An antibody Fv against a Marinobacterium monooxygenase family protein

A methionine sat on a loop of our target, a greasy side chain at a site otherwise rich in charged and polar residues. The target was an antibiotic biosynthesis monooxygenase family protein from Marinobacterium, possibly just one domain of it, and the binder was an antibody Fv.

The target sequence: MYARHLTFRSTPDNRPEIEAFAGEVYAFFQTLDGFVSVVFGVSEDETEYGSFSLWDTREAAENAGRRAGEEIATRHKRVMMTKAEVKYFEAFSPAQLNRRD

The starting binder: VH: QVQLQESGPGLVKPSETLSLTCSISGVSIDNFEGSWIRQSPGKGLEWIGYINLNGYTDYNPSLKSRLTISVDTSKNQFSLKITSVTAADTAVYYCASLGFINDKLRDYWGQGTPVTVSS VL: EIVLTQSPATLSVSPGGRASLSCRASQSISVALSWYQQKPGQAPRLVIYGGSRLMTDISPRFSGSRSGTDFNLTISRMQSGDFAVYFCQQSFSDHRTFGQGTKLEIK

Co-folded model of the target and the binder:
């Protein structure tokens, strides 16, 4: 499994639209093969926003990012004040978490 | 250091086009939004419009039909055009940029350029 | 569309004193209000964003607050560089608007 971490900068002014944007992204991710989960977050000073999504494969994560950029982010161009930063992580679980299965 | 400088004609005839350029040094424009604001003598600030790093534009509704804001990333500049000007467009015009440097919000303004619309 | 009404138009304060400036929005704008300072012969500069967030390098003597559609800028221990015109600006709607300004002058 692979995690995709996306962040960008904005301001508190834009938070309501960013939360709506996140809702659209979540609904879209649920339609895609390989989607596992996502968490959306905001920094304490409300100037950094982002997501941490989990996918079966890196290809699934990359496809999701490309499609969300083309199909959803294009409707929310006004709220991103920096280019999105994207990083990919190979997911791993400590032995304690795996025993919960 | 970051500097913004407005340039363009200080005098424009009625019915002609006002055209201004904002030149930016010290940072890349593709990381900032670019705004135009004007101020009439002894009056408040009037927001004209902006263009952001994603190419999103929005304009003051009272000016929208006459207004174009554009960016030239190769020259690190953004511009303002107002067509069919009248005396009501006489003001000091400011360009401004808002964006992040080293994870901190930064606000930069030009010195302002006076524009007079007169016969 | 969204009107910002600032009060008072002029406020006189002694050096070392406290100033409180008001900005009322004609409708809910959430926290999408900024405060700008403009000194004579200079461009404005952003002091407060998001209703209450200080810009980098702005003294914590400046404080922004909100109650519903009413926003306040408070400046404590007034210094010579604080006497200026202050404008509020909303960015809740796509077309931003400014208030008419409050002149803060030495008493």
């Amino acid at each position: 499994m692979y995690a995709r971490h996306l962040t960008f900068r904005s301001t508190p002014d834009n938070r309501p639209e960013i939360e709506a944007f996140a809702g659209e992204v979540y609904a879209f991710f649920q339609t895609l093969d390989g989607f596992v989960s996502v968490v959306f977050g905001v920094s304490e000073d409300e100037t950094e926003y982002g997501s941490f999504s989990l996918w079966d494969t890196r290809e699934a994560a990359e496809n999701a990012g490309r499609r969300a950029g083309e199909e959803i982010a294009t409707r929310h161009k006004r709220v991103m004040m920096t280019k999105a930063e994207v990083k990919y992580f190979e997911a791993f679980s400590p032995a304690q978490l795996n025993r919960r299965d | 250091q970051v500097q913004l400088q407005e340039s363009g004609p200080g005098l424009v005839k009625p019915s002609e086009t006002l055209s201004l350029t904002c030149s930016i040094s010290g940072v890349s424009i593709d990381n900032f939004e670019g705004s135009w604001i004007r101020q009439s003598p002894g009056k408040g600030l009037e927001w004209i419009g902006y263009i952001n790093l994603n190419g999103y534009t929005d304009y003051n509704p009272s000016l929208k039909s006459r207004l174009t804001i554009s960016v030239d990333t190769s020259k690190n500049q953004f511009s303002l055009k107002i067509t069919s000007v009248t005396a009501a467009d006489t003001a000091v015009y400011y360009c401004a940029s808002l964006g992040f440097i080293n994870d901190k919000l930064r606000d930069y303004w030009g010195q302002g350029t006076p524009v007079t619309v007169s016969s | 569309e969204i009107v910002l009404t600032q009060s008072p138009a002029t406020l006189s304060v002694s050096p070392g004193g406290r100033a409180s400036l008001s900005c009322r929005a004609s409708q809910s704008i959430s926290v999408a209000l900024s405060w700008y300072q403009q000194k004579p012969g200079q461009a404005p500069r952003l002091v407060i964003y998001g209703g209450s967030r200080l810009m980098t390098d702005i003294s914590p003597r400046f404080s922004g607050s909100r109650s519903g559609t009413d926003f306040n800028l408070t400046i404590s221990r007034m210094q010579s560089g604080d006497f200026a015109v202050y404008f509020c600006q909303q960015s809740f709607s796509d077309h931003r608007t400014f208030g008419q300004g409050t002149k803060l002058e030495i008493k």

Numbering runs sequentially along each chain. Every structure and every change in binding that I describe came from computation, and none was measured.

That methionine was M81. At the start, heavy-chain residues lay against it and reached the target's R9, K77 and R78, while the light chain met P12, D13, R78 and the loop from E44 to T47. Each round tried one replacement on the best design so far. Binder residues carry a heavy-chain or light-chain label, and the partners I name for them belong to the target.

Round 1. Consider heavy-chain N31Y. Relative to the starting design, predicted affinity was neither raised nor lowered. The asparagine, in CDR-H1, only grazed M81, and the tyrosine did no more. An aromatic ring can bury plenty of surface, but this one apparently sat too far out to do so. The starting design stayed.

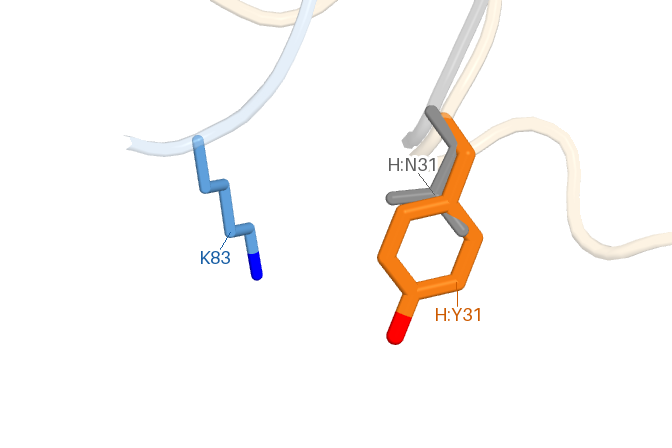
Heavy-chain N31Y near the target's K83, with the old side chain in gray, the new one in orange and target residues in blue. Only one of the repeated predictions is pictured each time, with dashes for its possible hydrogen bonds; the text goes by what most predictions agree on, which may be fewer bonds.

Round 2. From what the model said, heavy-chain F100Q likely diminished binding greatly. The phenylalanine, in CDR-H3, had nestled among R9, S10, T47, M81 and T82. With glutamine, the binder could not be placed reliably on the target. I infer that a flexible, polar amide was a poor substitute for a flat hydrophobic ring in that space.

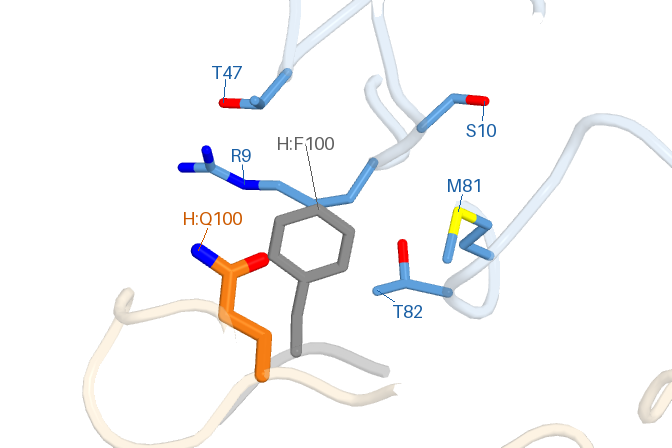
Heavy-chain F100Q, laid onto the earlier design's pose, with the target's R9, S10, T47, M81 and T82.

Round 3. Heavy-chain N54Y left the modelled complex about as stable as before. This CDR-H2 asparagine had rested against K77 and hydrogen-bonded to the backbone of K77 and M80. Tyrosine leaned on both residues and bonded to the backbone of T82 instead, while light-chain Y49 picked up contact with T11. It looked like an even trade, and the asparagine stayed.

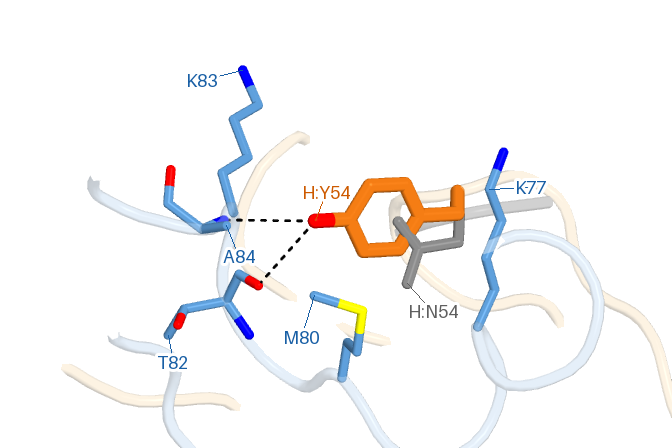
Heavy-chain N54Y with the target's K77, M80, T82, K83 and A84.

Round 4. In summary, light-chain D94Y was a large predicted setback. The aspartate, in CDR-L3, had formed a salt bridge with R78, whereas the tyrosine found no lasting partner. A carboxylate complements arginine in both charge and hydrogen bonding, and giving that up for nothing probably explains the loss.

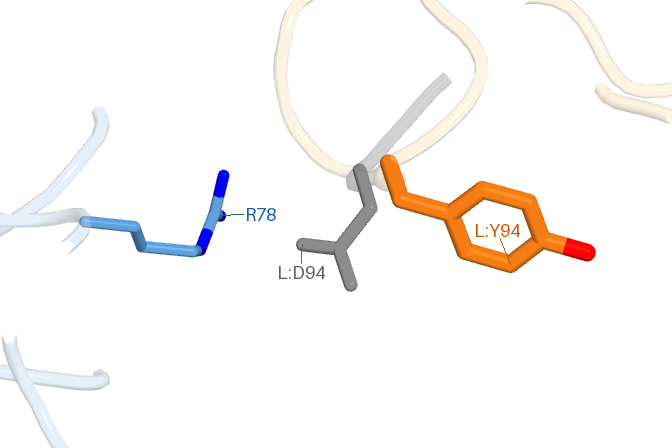
Light-chain D94Y with the target's R78.

Round 5. Heavy-chain N54E came out as affinity-reducing in the prediction. Glutamate still lay against K77, but the hydrogen bonds to the backbone of K77 and M80 were gone, and light-chain R96 now sat near the like-charged R78. Asparagine and tyrosine can both donate a hydrogen bond to a backbone carbonyl, and a charged glutamate cannot. That may be why only the tyrosine had been tolerated.

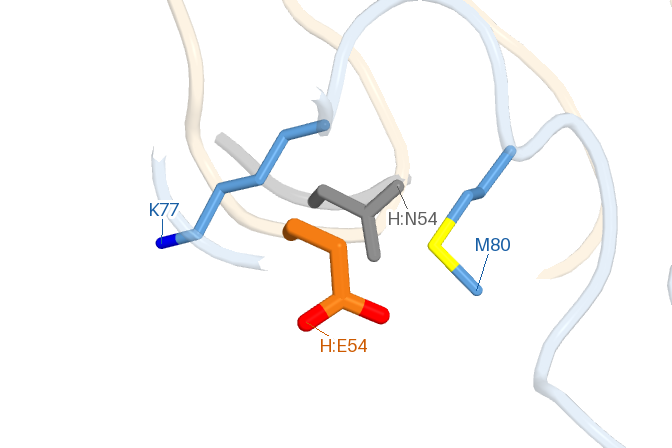
Heavy-chain N54E with the target's K77 and M80.

Round 6. When introduced into this binder, light-chain L33Q had no clear effect on predicted binding. Leucine and glutamine alike only brushed D13 from this CDR-L1 position. Elsewhere, light-chain R53 lost its hydrogen bond to the backbone of E44, which suggests that the bond was worth little. The starting design remained the best design so far.

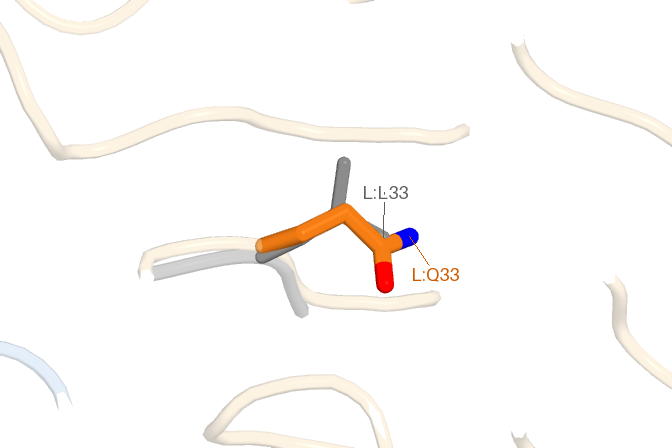
Light-chain L33Q, with no target residue close enough to be drawn.

Round 7. Now consider heavy-chain Y50H, which lowered predicted affinity sharply. The tyrosine, in CDR-H2, had only a glancing contact with R78, yet with histidine no dependable binding arrangement emerged. So slight a contact does not explain so large a loss. Perhaps the larger ring supported the binder residues around it.

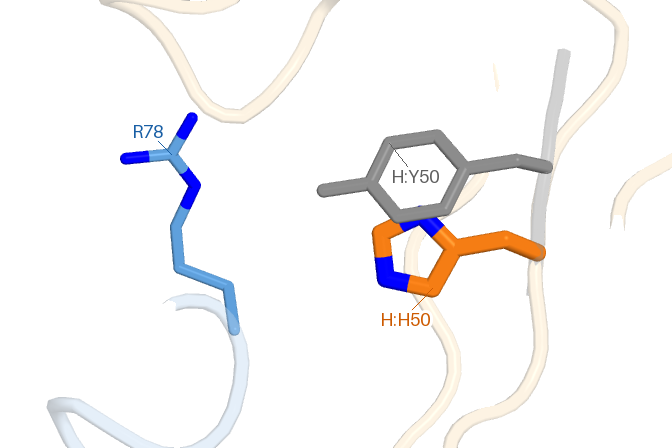
Heavy-chain Y50H with the target's R78.

Round 8. According to the model, heavy-chain D103K likely enhanced binding. The aspartate, in CDR-H3, had lain against R9 and formed a salt bridge with it. Lysine also lay against R9 and made a backbone hydrogen bond to it, though it brought two positive charges close together. Heavy-chain L53 gained contact with K83 as well.

Charge alone would have led you to the opposite answer. An exposed salt bridge can be worth little in water, so the new hydrogen bond and packing may have outweighed it. This became the best design so far.

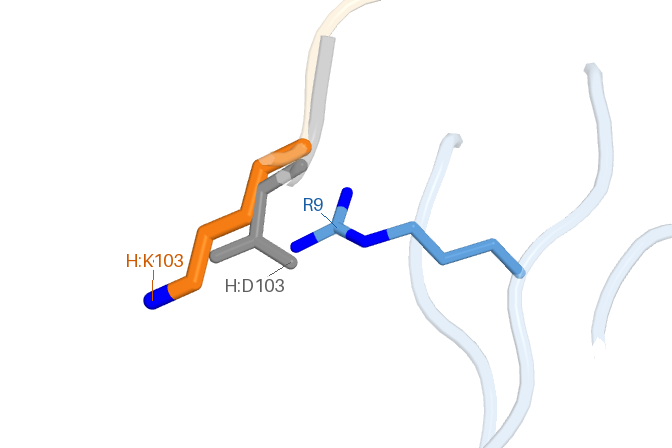
Heavy-chain D103K with the target's R9.

Round 9. The outcome of light-chain S30G was a more stable predicted complex. The serine, in CDR-L1, had just skimmed P16. Glycine made no consistent contact, and light-chain R53 lost its hydrogen bond to the backbone of E44. The contacts do not account for the gain, although glycine's backbone freedom may have let the loop settle more comfortably. It was carried forward alongside heavy-chain D103K.

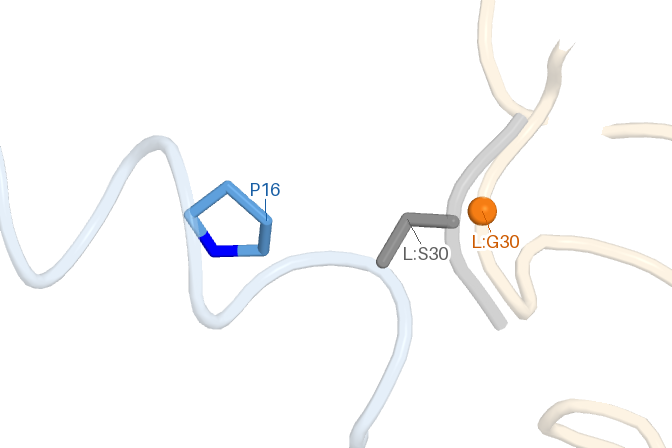
Light-chain S30G with the target's P16.

Round 10. Light-chain A32N amounted to a severe setback in the prediction. This CDR-L1 alanine had sat directly against D13, and with asparagine the model could not settle on a trustworthy complex. An amide might seem a natural partner for aspartate, but I suspect there was room for little more than a methyl group.

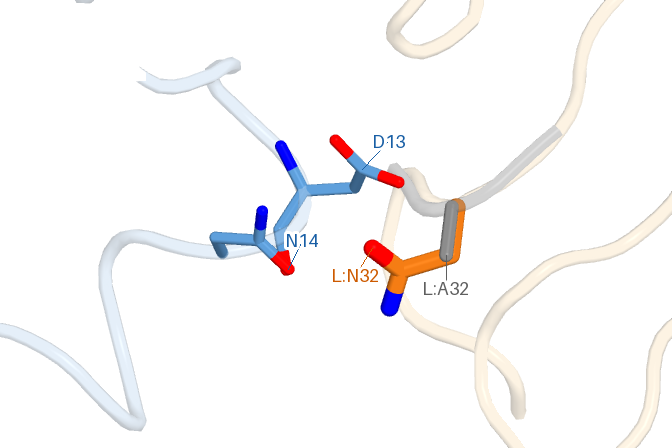
Light-chain A32N with the target's D13 and N14.

Round 11. Heavy-chain L98N was predicted to be affinity-reducing. The leucine, in CDR-H3, had pressed against M81, and the asparagine hardly reached it. Methionine's nonpolar side chain suits a hydrocarbon neighbor, so the polar amide probably gave up useful hydrophobic contact. The leucine stayed.

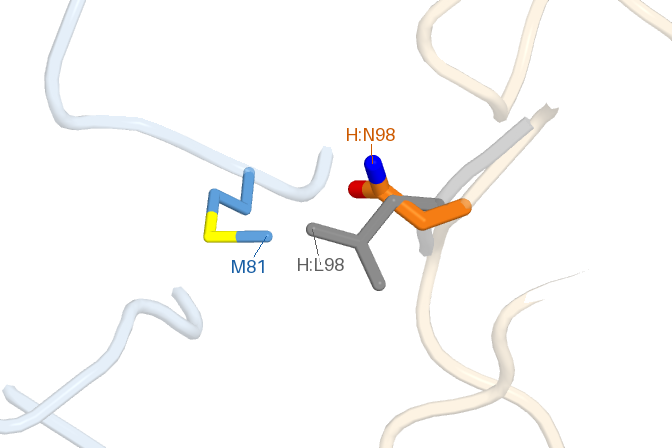
Heavy-chain L98N with the target's M81.

Round 12. Once introduced, light-chain F92P made little difference to predicted binding. The CDR-L3 phenylalanine had taken part in a backbone hydrogen bond with R78, while proline only skirted D13 and R78. Neither the ring nor that bond seemed essential here, but with nothing gained, the phenylalanine remained.

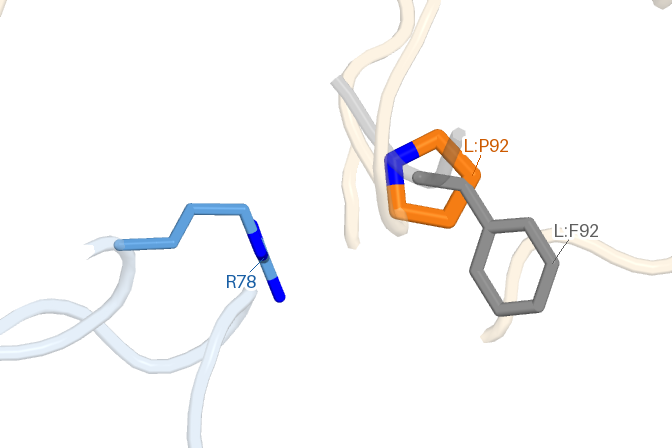
Light-chain F92P with the target's R78.

Round 13. Take its neighbor, with light-chain S91N. Relative to the best design so far, computed affinity was essentially level. Serine and asparagine each hydrogen-bonded to D13 and made a backbone hydrogen bond with R78, so either small polar residue appeared able to do the job. Light-chain G50 added a backbone hydrogen bond to D13 without evident benefit, and the serine was kept.

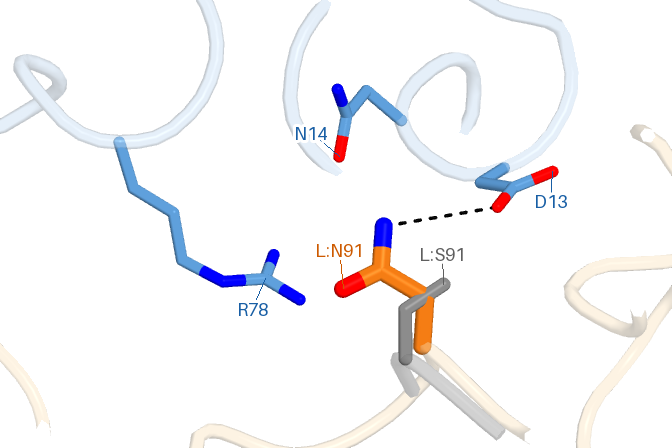
Light-chain S91N with the target's D13, N14 and R78.

Round 14. By the model's account, heavy-chain G34N likely enhanced binding. Neither glycine nor asparagine at this CDR-H1 position held any persistent contact with the target, so the contacts offer no explanation. The added side chain may have filled space within the binder and steadied the nearby loops. It joined heavy-chain D103K and light-chain S30G in the best design so far.

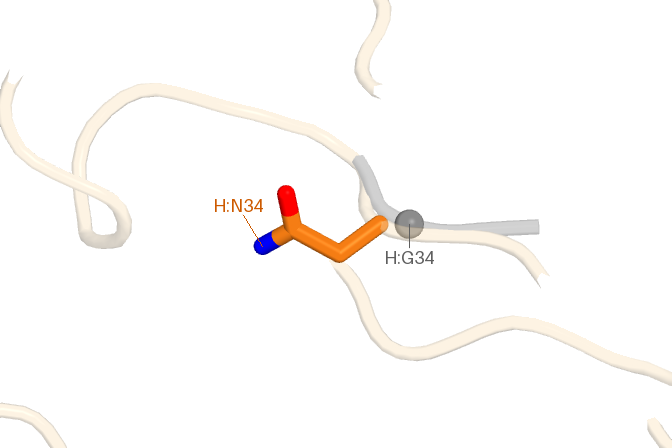
Heavy-chain G34N, with no target residue close enough to be drawn.

Round 15. Heavy-chain Y50N strongly destabilized the modelled complex. The tyrosine's faint contact with R78 disappeared, and the damage spread along CDR-H2: heavy-chain N52 lost its hydrogen bond to the backbone of K77, and heavy-chain Y56 came away from R78. Taken with the histidine result, this suggests that the full tyrosine side chain held its neighbors in position.

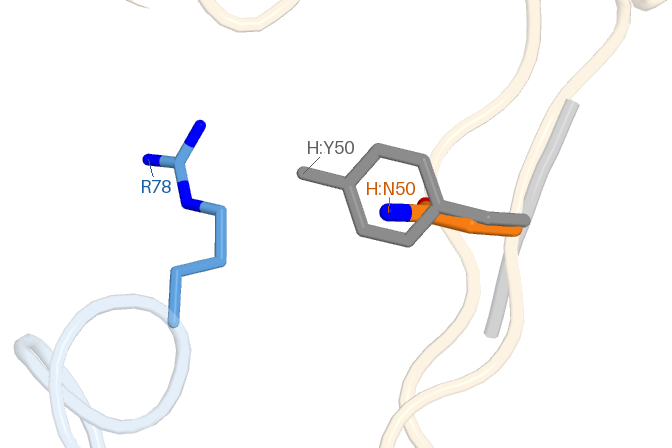
Heavy-chain Y50N with the target's R78.

Round 16. The verdict on heavy-chain F100T was a major predicted setback. The ring's contacts with R9, S10, T47, M81 and T82 gave way to a complex too uncertain to interpret. Short, branched threonine fared as poorly as the longer glutamine, and I infer that neither could supply the broad nonpolar surface of phenylalanine.

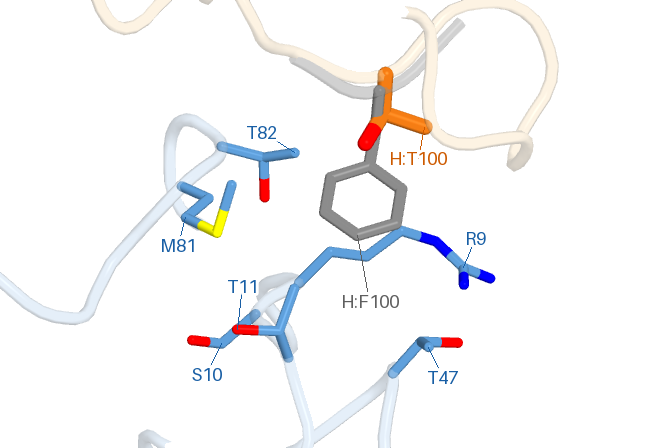
Heavy-chain F100T, laid onto the earlier design's pose, with the target's R9, S10, T11, T47, M81 and T82.

Round 17. Heavy-chain Y56D registered as strongly affinity-reducing in the model. This CDR-H2 tyrosine had lain against K77 and R78, and aspartate left the binder without a credible placement. A negative charge beside two positive residues sounds attractive. But lysine and arginine also offer long stems and cationic groups that suit an aromatic face, which a short carboxylate presumably could not replace.

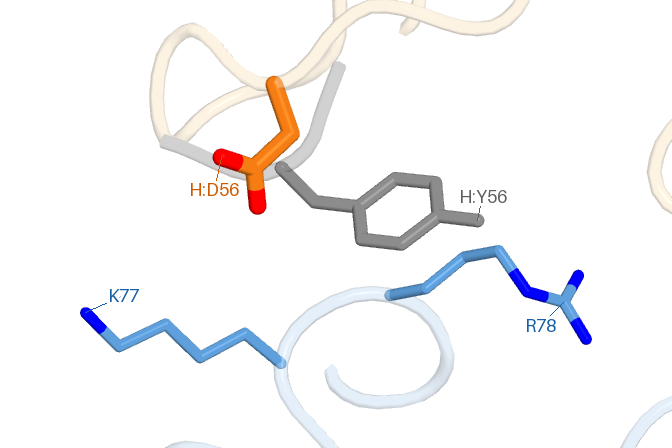
Heavy-chain Y56D with the target's K77 and R78.

Round 18. When introduced at the same position, heavy-chain Y56H impaired predicted binding, though less than aspartate had. Histidine kept contact with both K77 and R78, so its partners alone do not explain the drop. The order of tyrosine, then histidine, then aspartate fits a preference for a large aromatic surface. The tyrosine stayed.

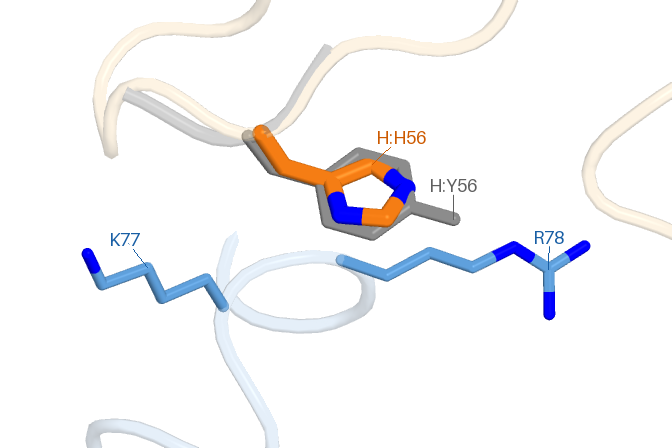
Heavy-chain Y56H with the target's K77 and R78.

The best design overall was therefore the one from round 14, carrying heavy-chain G34N, heavy-chain D103K and light-chain S30G. It was predicted to bind far better than the start, and its interface was modelled with confidence.

The final binder: VH: QVQLQESGPGLVKPSETLSLTCSISGVSIDNFENSWIRQSPGKGLEWIGYINLNGYTDYNPSLKSRLTISVDTSKNQFSLKITSVTAADTAVYYCASLGFINKKLRDYWGQGTPVTVSS VL: EIVLTQSPATLSVSPGGRASLSCRASQSIGVALSWYQQKPGQAPRLVIYGGSRLMTDISPRFSGSRSGTDFNLTISRMQSGDFAVYFCQQSFSDHRTFGQGTKLEIK

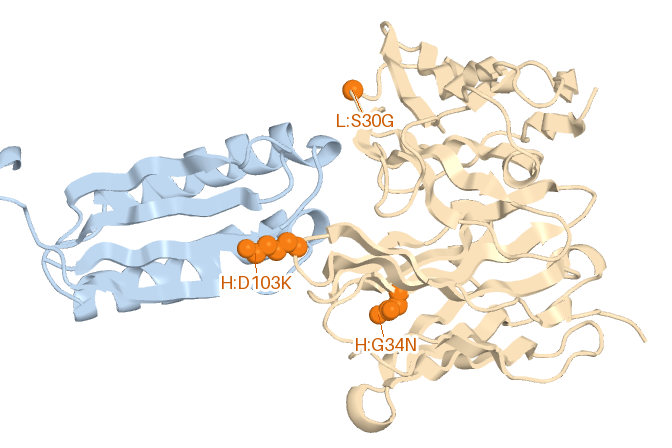
The whole final complex, with the target in pale blue, the binder in pale orange and the side chains that differ from the start as orange spheres.

So what did this target want from a binder? Around M81, the predictions favored hydrophobic side chains, with the ring of heavy-chain F100 and the aliphatic heavy-chain L98. At K77 and R78, they favored the large aromatic heavy-chain Y56, with heavy-chain Y50 apparently in support, and a hydrogen-bond donor at heavy-chain 54 for the target's backbone. They also preferred the acidic light-chain D94 to tyrosine, although its salt bridge with R78 was not among the final modelled contacts. Beside D13, they favored the small light-chain A32 and accepted serine or asparagine at light-chain 91.

The predicted gains came from less obvious places: lysine at heavy-chain 103 against R9, and glycine at light-chain 30 and asparagine at heavy-chain 34, both away from direct contact. The predictions argued against swapping the central aromatic and hydrophobic residues for smaller or polar ones, against crowding D13 from light-chain 32, and against adding an acid at heavy-chain 54 or 56 simply because the target's nearby side chains were positive.